The target is the structure-specific endonuclease subunit SLX1 from Apis, or possibly one domain of it: MENSEVIEHFYGVYLLYSMNPQFKGRIYVGFTVDPCRRLKEHNAGKEHKGARKTSDKGPWNMVLIIHGFLNKTSALRFEWAWQHPHKSRRLKHIYVSNAKKKLQQKRKIRFHLSVLSEMLKIGPWCRLPLTIRWLDYEFYEEYYSLVAS

The starting design is an 89-residue minibinder: DDDDDDDDDYDLVLDVPLNPNNPGEVTLQPFLKKKGGPGPEFVMSRKLERKAERVLRKLVKRHPSLEKEVEEALEEFKEEQRELRRRRR

Folding the sequences together gives this model.
């Protein structure tokens, strides 16, 4: 049986950016083993396996994918932390205290890139040889501006 | 510099591998990826190669501190493209 090779695993945590003028700047953080399929699902809406949070706000563009996780559980923990930085004692310092400004902050891509930068500095993730794959290099410029300052 | 003449099928992708043993290290690995495709593709087109180079040099203009890293990435990228062309001969 030549088709019995070990399963090749891609575990990716991705960031979507809405290209819809009415929702420009909206983002979504997700997990996938198949980025191309997942992006198509988001752009098709919840009736076609998309997410409720991304439905009707498309089209979506995938800005970056982080990969190199050893297993699915590690990637899912990364995804969860990136989605909920307010629940991490290691990440809560990046929030402002005002609730209105906090909500406005979460709607900006710079905030989510800041969270990513901080996550990559702390254990357990600072010990992982992860790769950040920038599918949209202009957002790499934004990220670099953040971390170089 | 909109690159409107050669890119309907391909995007420039930048991989940034992280080095846990040297966290301050910045490494860039550019490649061309077909839109909708699963991963990186090495492309024979000199037009697309020049587009990728223009994008990377624009990055240096905006961020001079990346000059060394970008020049290393460009040399590796060009060498990979030269090797692909040799294999086609």
């Amino acid at each position: 049986m030549e088709n019995s090779e070990v399963i090749e695993h891609f575990y990716g945590v991705y960031l979507l950016y809405s290209m819809n003028p009415q929702f420009k700047g909206r983002i979504y953080v997700g997990f996938t083993v198949d980025p191309c399929r997942r992006l198509k699902e988001h752009n098709a809406g919840k009736e076609h396996k998309g997410a409720r949070k991304t439905s009707d706000k498309g089209p979506w563009n995938m800005v970056l994918i982080i990969h190199g996780f050893l297993n699915k559980t590690s990637a899912l923990r990364f995804e969860w932390a990136w989605q909920h930085p307010h629940k991490s004692r290691r990440l809560k310092h990046i929030y402002v205290s005002n609730a209105k400004k906090k909500l406005q902050q979460k709607r900006k891509i710079r905030f989510h890139l800041s969270v990513l930068s901080e996550m990559l500095k702390i254990g357990p993730w600072c010990r992982l040889p992860l790769t950040i794959r920038w599918l949209d290099y202009e957002f790499y410029e934004e990220y670099y501006s953040l971390v170089a300052s | 510099d909109d690159d409107d003449d050669d890119d309907d099928d391909y995007d420039l992708v930048l991989d940034v591998p992280l080095n846990p043993n040297n966290p301050g290290e910045v490494t860039l690995q550019p490649f061309l990826k077909k839109k909708g495709g699963p991963g990186p593709e090495f492309v024979m087109s000199r037009k697309l190669e020049r587009k990728a180079e223009r994008v990377l040099r624009k990055l240096v203009k905006r961020h001079p501190s990346l000059e060394k890293e970008v020049e290393e990435a460009l040399e590796e990228f060009k060498e990979e493209q030269r090797e692909l062309r040799r294999r086609r001969r």

The site centers on a target strand running from T131 to W134, with a loop on one side and a helix carrying Y137, Y140, E141 and Y144 on the other. The binder lays its first strand alongside the target's, while its first helix and the following loop meet the target helix. All structures and binding effects described here are computed, not measured. Every replacement is in the binder, and the residues it touches belong to the target.

## Trial 1: E80R

What does E80R do, reversing a charge in the binder's second helix where E80 has no steady target contact? The variant ranks better and becomes the best design so far. R80 makes no steady contact either, so the interface offers no direct explanation.

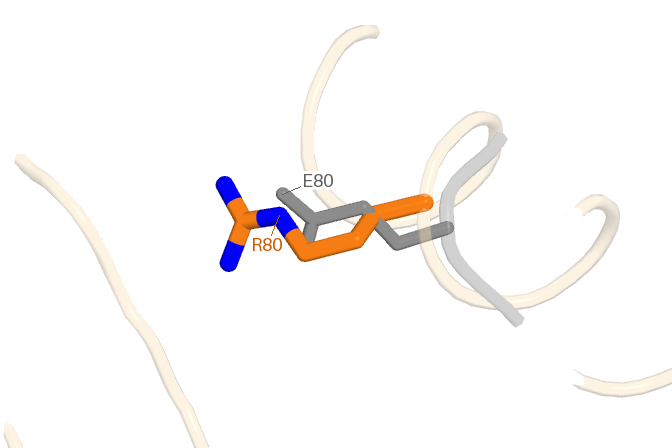
E80R, with no target residue near enough to draw; in close-ups, old side chains are gray, new ones orange and target residues blue. Only one of the repeated predictions is pictured each time, with dashes for its possible hydrogen bonds; the description keeps to bonds found in a majority of the models.

## Trial 2: P17I+S65E

P17, on the binder's first strand, grazes L130 and T131, while S65, in a loop, hydrogen-bonds to Y144. How does P17I+S65E fare? It scores far below the best design so far and is dropped. Both new residues keep the old contacts, but the pose shifts, separating binder L14 from Y137 and binder L28 from Y140. Losing proline's backbone constraint could be responsible, though this trial cannot separate the replacements.

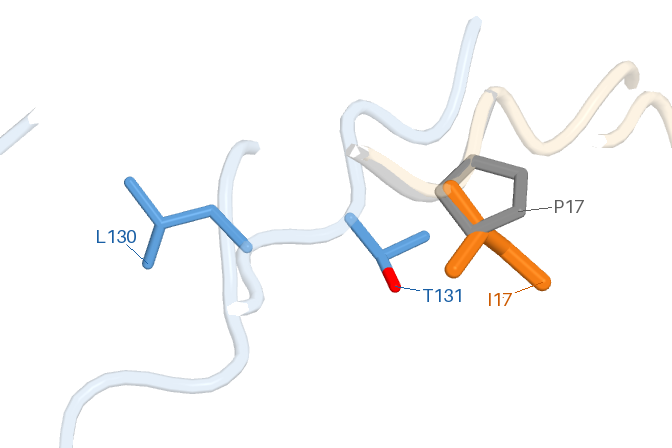
P17I beside target L130 and T131.

## Trial 3: L14M+V26F

What follows from L14M+V26F? Strand residue L14 shares a backbone hydrogen bond with W134 and rests against Y137 and Y140, while loop residue V26 only brushes Y140. The pair comes out behind in the prediction and is discarded. M14 keeps the backbone bond but loses both tyrosines, and F26 reaches Y144. Branched leucine may fit those rings better than flexible methionine, although either replacement could carry the cost.

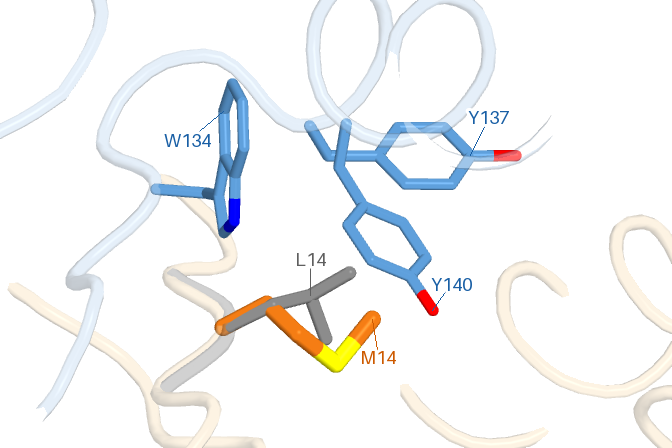
L14M with target W134, Y137 and Y140.

## Trial 4: F42L+H63F

Both residues in F42L+H63F sit in loops: F42 has no steady target contact, and H63 lies against Y144 and S145. Does the pair help? It is predicted to bind more tightly and is carried forward. F63 keeps histidine's partners and adds E141, while L42 stays off the target and binder L14 loses Y137. A nonpolar ring plausibly suits this tyrosine-rich helix, but a contribution from F42L cannot be excluded.

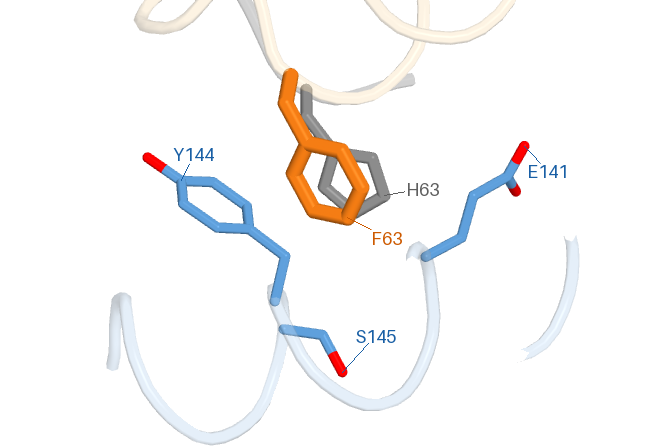
H63F with target E141, Y144 and S145.

## Trial 5: D15A

Strand residue D15 sits against T131 and R133 and forms a salt bridge with the arginine. What happens with D15A? The design ranks worse, so aspartate stays. Alanine only skims T131, I132 and R133. The likely cost is the missing charge pair, together with the lost packing.

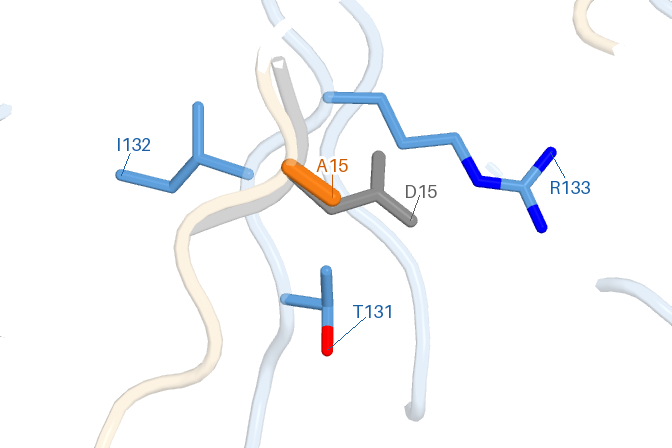
D15A beside target T131, I132 and R133.

## Trial 6: V55I+S65E

V55, in the binder's first helix, rests on Y137, and S65 now only grazes Y144. Does V55I+S65E change the ranking? It comes out about level and is not adopted. I55 keeps the Y137 contact, while E65 lies against Y144 and hydrogen-bonds to it. An added bond need not pay, perhaps because water serves these polar groups just as well.

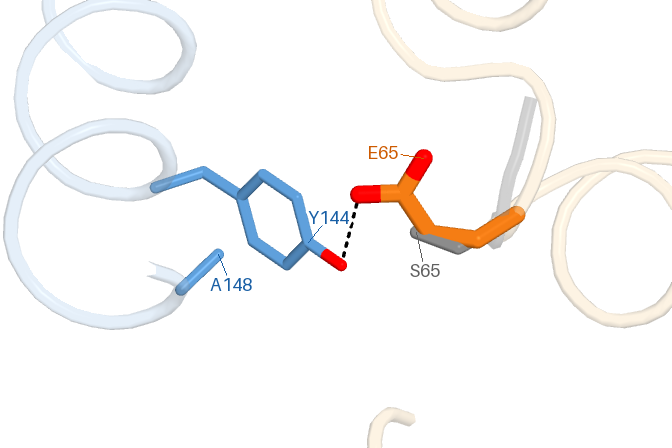
S65E near target Y144 and A148.

## Trial 7: L66K

How does the design respond to L66K, at a loop leucine that leans on Y144? It is predicted to bind far more weakly, and L66 is retained. Lysine hardly reaches Y144, and binder V16 loses W134 and Y140, although binder L14 regains Y137. A charged side chain here probably unsettles a hydrophobic cluster that extends to the binder's strand.

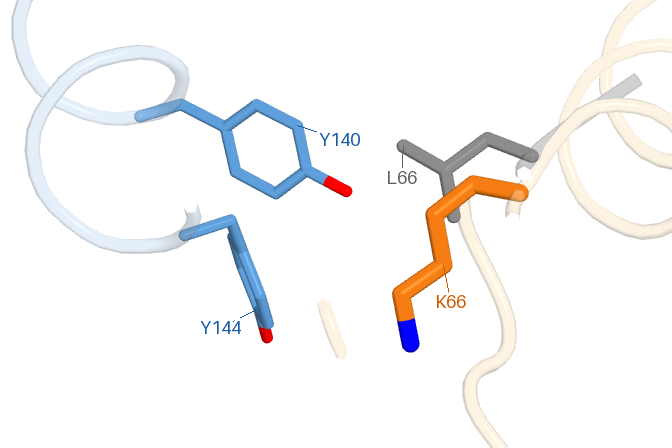
L66K with target Y140 and Y144.

## Trial 8: L12Y+G36N

Strand residue L12 lightly touches W134 and L135, and loop residue G36 brushes the target's C36. What does L12Y+G36N bring? The variant scores far below the best design so far and is set aside. Y12 makes a backbone hydrogen bond to Y137, and N36 remains marginal. However, the pose moves, binder V16 loses W134 and Y140, and binder L28 loses Y140. Either the larger ring or the loss of glycine's flexibility might displace this packing.

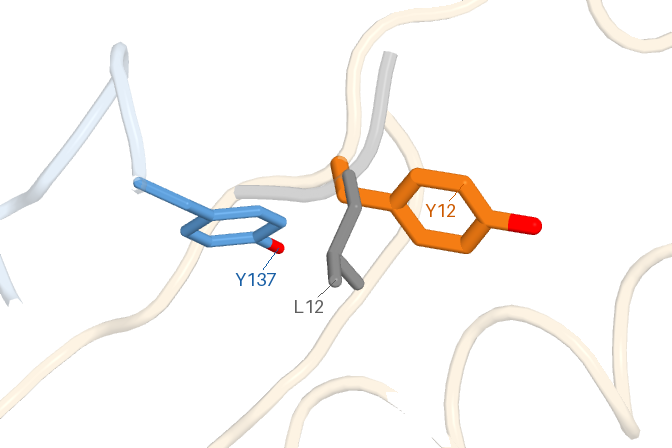
L12Y beside target Y137.

## Trial 9: L14Y+F31R

L14 currently touches Y140 and keeps its backbone bond to W134, while F31, on the binder's second strand, lies against R133. Where does L14Y+F31R land? It comes out far behind in the prediction and is not kept. Y14 retains the bond but packs against W134 and Y137 instead, and R31 has no steady contact. The pose shifts, and binder V16, P20 and P40 lose W134, L128 and R133, respectively. Tyrosine may be too bulky here, but its effect is not isolated.

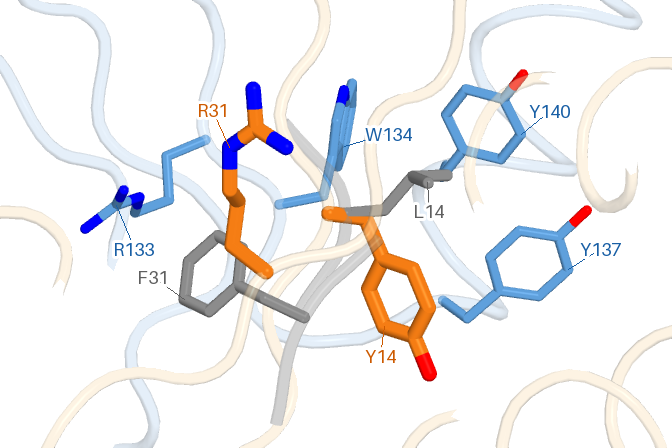
L14Y+F31R with target R133, W134, Y137 and Y140.

## Trial 10: P20T+L66Y

What about P20T+L66Y, where loop residue P20 nestles against R127, L128 and P129, and L66 meets Y144? The pair ranks far worse and is dropped. T20 has no steady hold on the target loop. Y66 still meets Y144, but binder F63 no longer does, and binder V16 and L59 lose W134 and E141, respectively. Both ends of the interface appear disturbed, so either replacement could be responsible.

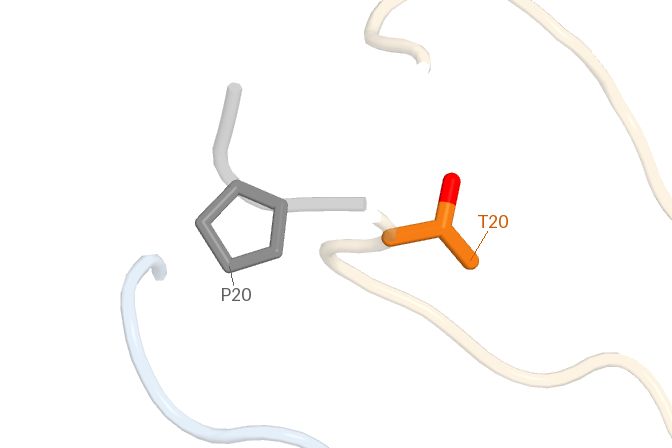
P20T, with the old binder laid onto the new pose and no target residue near enough to draw.

## Trial 11: L14D

L14D puts an acid in place of the leucine that contacts Y140 and bonds to the W134 backbone. What is the effect? The design scores far below the best design so far, so leucine stays. The prediction finds no reliable binding arrangement, leaving no new contacts to interpret. Burying a short, charged side chain among aromatic rings would probably be costly.

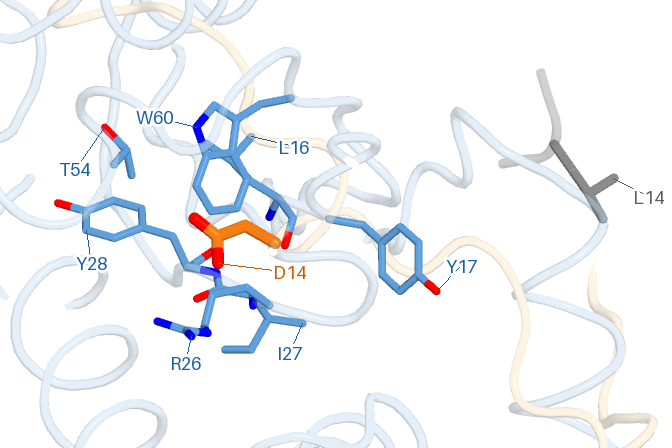
L14D, with the variant laid onto the earlier design's pose and target L16, Y17, R26, I27, Y28, T54 and W60 drawn.

## Trial 12: N21D+F31R

Loop residue N21 has no steady target contact, and F31 rests on R133. How does N21D+F31R compare? It comes out ahead in the prediction and becomes the best design so far. Neither new side chain holds a steady contact. Elsewhere, binder L12 gains a backbone hydrogen bond to Y137, and binder K33 settles against R133 despite their like charges, while binder P40 leaves it. These changes do not clearly explain the gain. Since F31R is tolerated here, L14Y looks the likelier problem in trial 9.

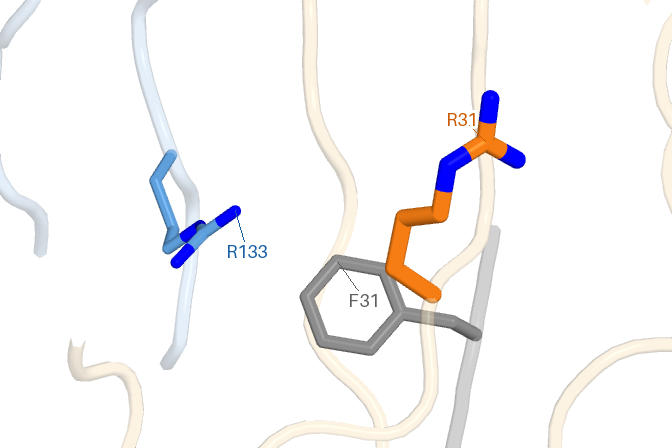
F31R beside target R133.

## Trial 13: P17I

What does P17I do alone, given that the proline only grazes L130 and T131? It is predicted to bind far more weakly and is discarded. I17 packs against T131 and binder S65 bonds to Y144, but binder R31 comes near the like-charged R133. Proline may matter mainly by shaping the backbone between binder V16 and L18, which both pair with the target's backbone.

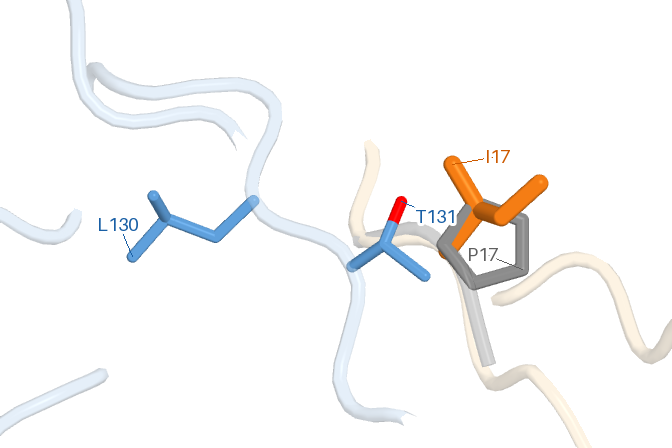
P17I with target L130 and T131.

## Trial 14: L12W

L12 now lies against Y137 and makes a backbone hydrogen bond to it. How does L12W rank? It ranks far worse, and leucine is retained. Tryptophan preserves the bond but loses the packing, and the salt bridge between binder K58 and target E141 disappears. Together with trial 8, this suggests that large rings fit poorly here.

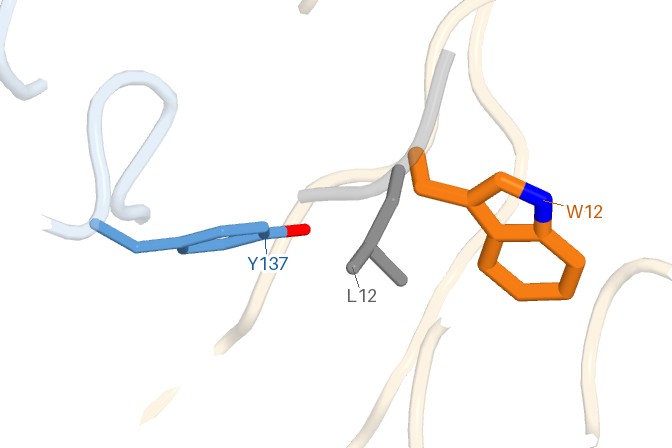
L12W beside target Y137.

## Trial 15: V55I

Does V55I alone make a difference where the helix valine meets Y137? It scores about the same, so valine stays. Isoleucine touches the same tyrosine, and its extra carbon apparently adds little. With trial 6, this suggests S65E is roughly neutral too.

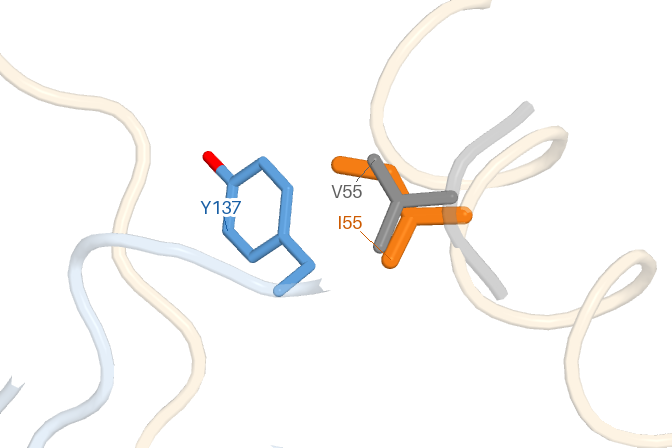
V55I against target Y137.

## Trial 16: P17I+Q29K

P17 skims L130 and T131, while Q29, on the binder's second strand, has no steady target contact. What comes of P17I+Q29K? The pair scores below the best design so far and is not adopted. The contact changes of trial 13 recur, binder L12 loses its bond to Y137, and K29 stays off the target. The drop is smaller than with P17I alone, which the contacts do not explain.

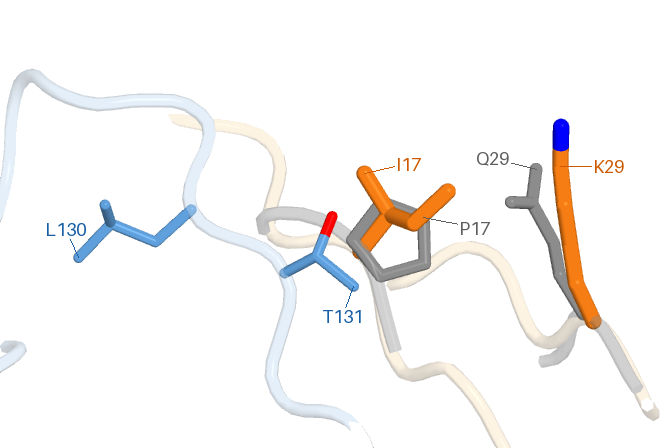
P17I+Q29K, with target L130 and T131 drawn.

## The design and its target

The overall best comes from trial 12 and carries N21D+F31R+F42L+H63F+E80R: DDDDDDDDDYDLVLDVPLNPDNPGEVTLQPRLKKKGGPGPELVMSRKLERKAERVLRKLVKRFPSLEKEVEEALEEFKERQRELRRRRR

It ranks far better than the start, and its interface is predicted with confidence.

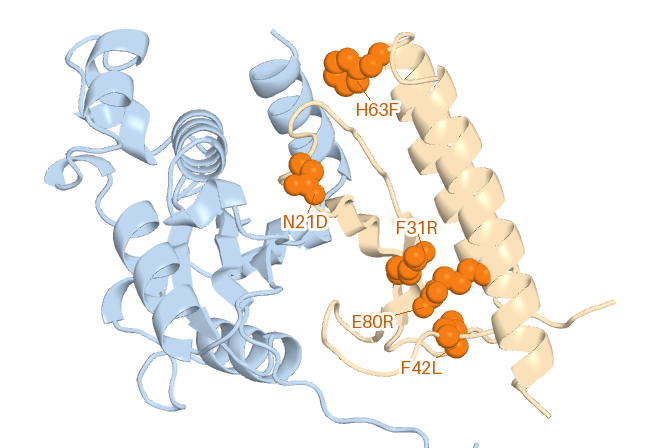
The final complex, with the target pale blue, the binder pale orange and side chains that differ from the start shown as orange spheres.

The predictions favor a binder strand whose L14, V16 and L18 pair with the backbones of target W134, I132 and L130. Medium-sized aliphatic side chains appear to suit this stretch, with leucines at binder positions 12 and 14 meeting target Y137 and Y140. Binder position 15 favors an acid facing target R133, and position 17 favors proline over isoleucine. Binder P20 covers the target loop, though its role is never tested alone.

Along the target helix, the favored design has valine or isoleucine at binder position 55 against Y137, leucine at 59 against Y140, and F63 and L66 against Y144. Binder K58 and R62 supply positive charges for target E141.

The predictions disfavor an acid at binder position 14, lysine at 66 and tryptophan at 12. Tyrosines at these positions also rank poorly, though only in paired trials. New contacts seem to be worth little when they come at the expense of existing packing on the target's W134 and its helix tyrosines.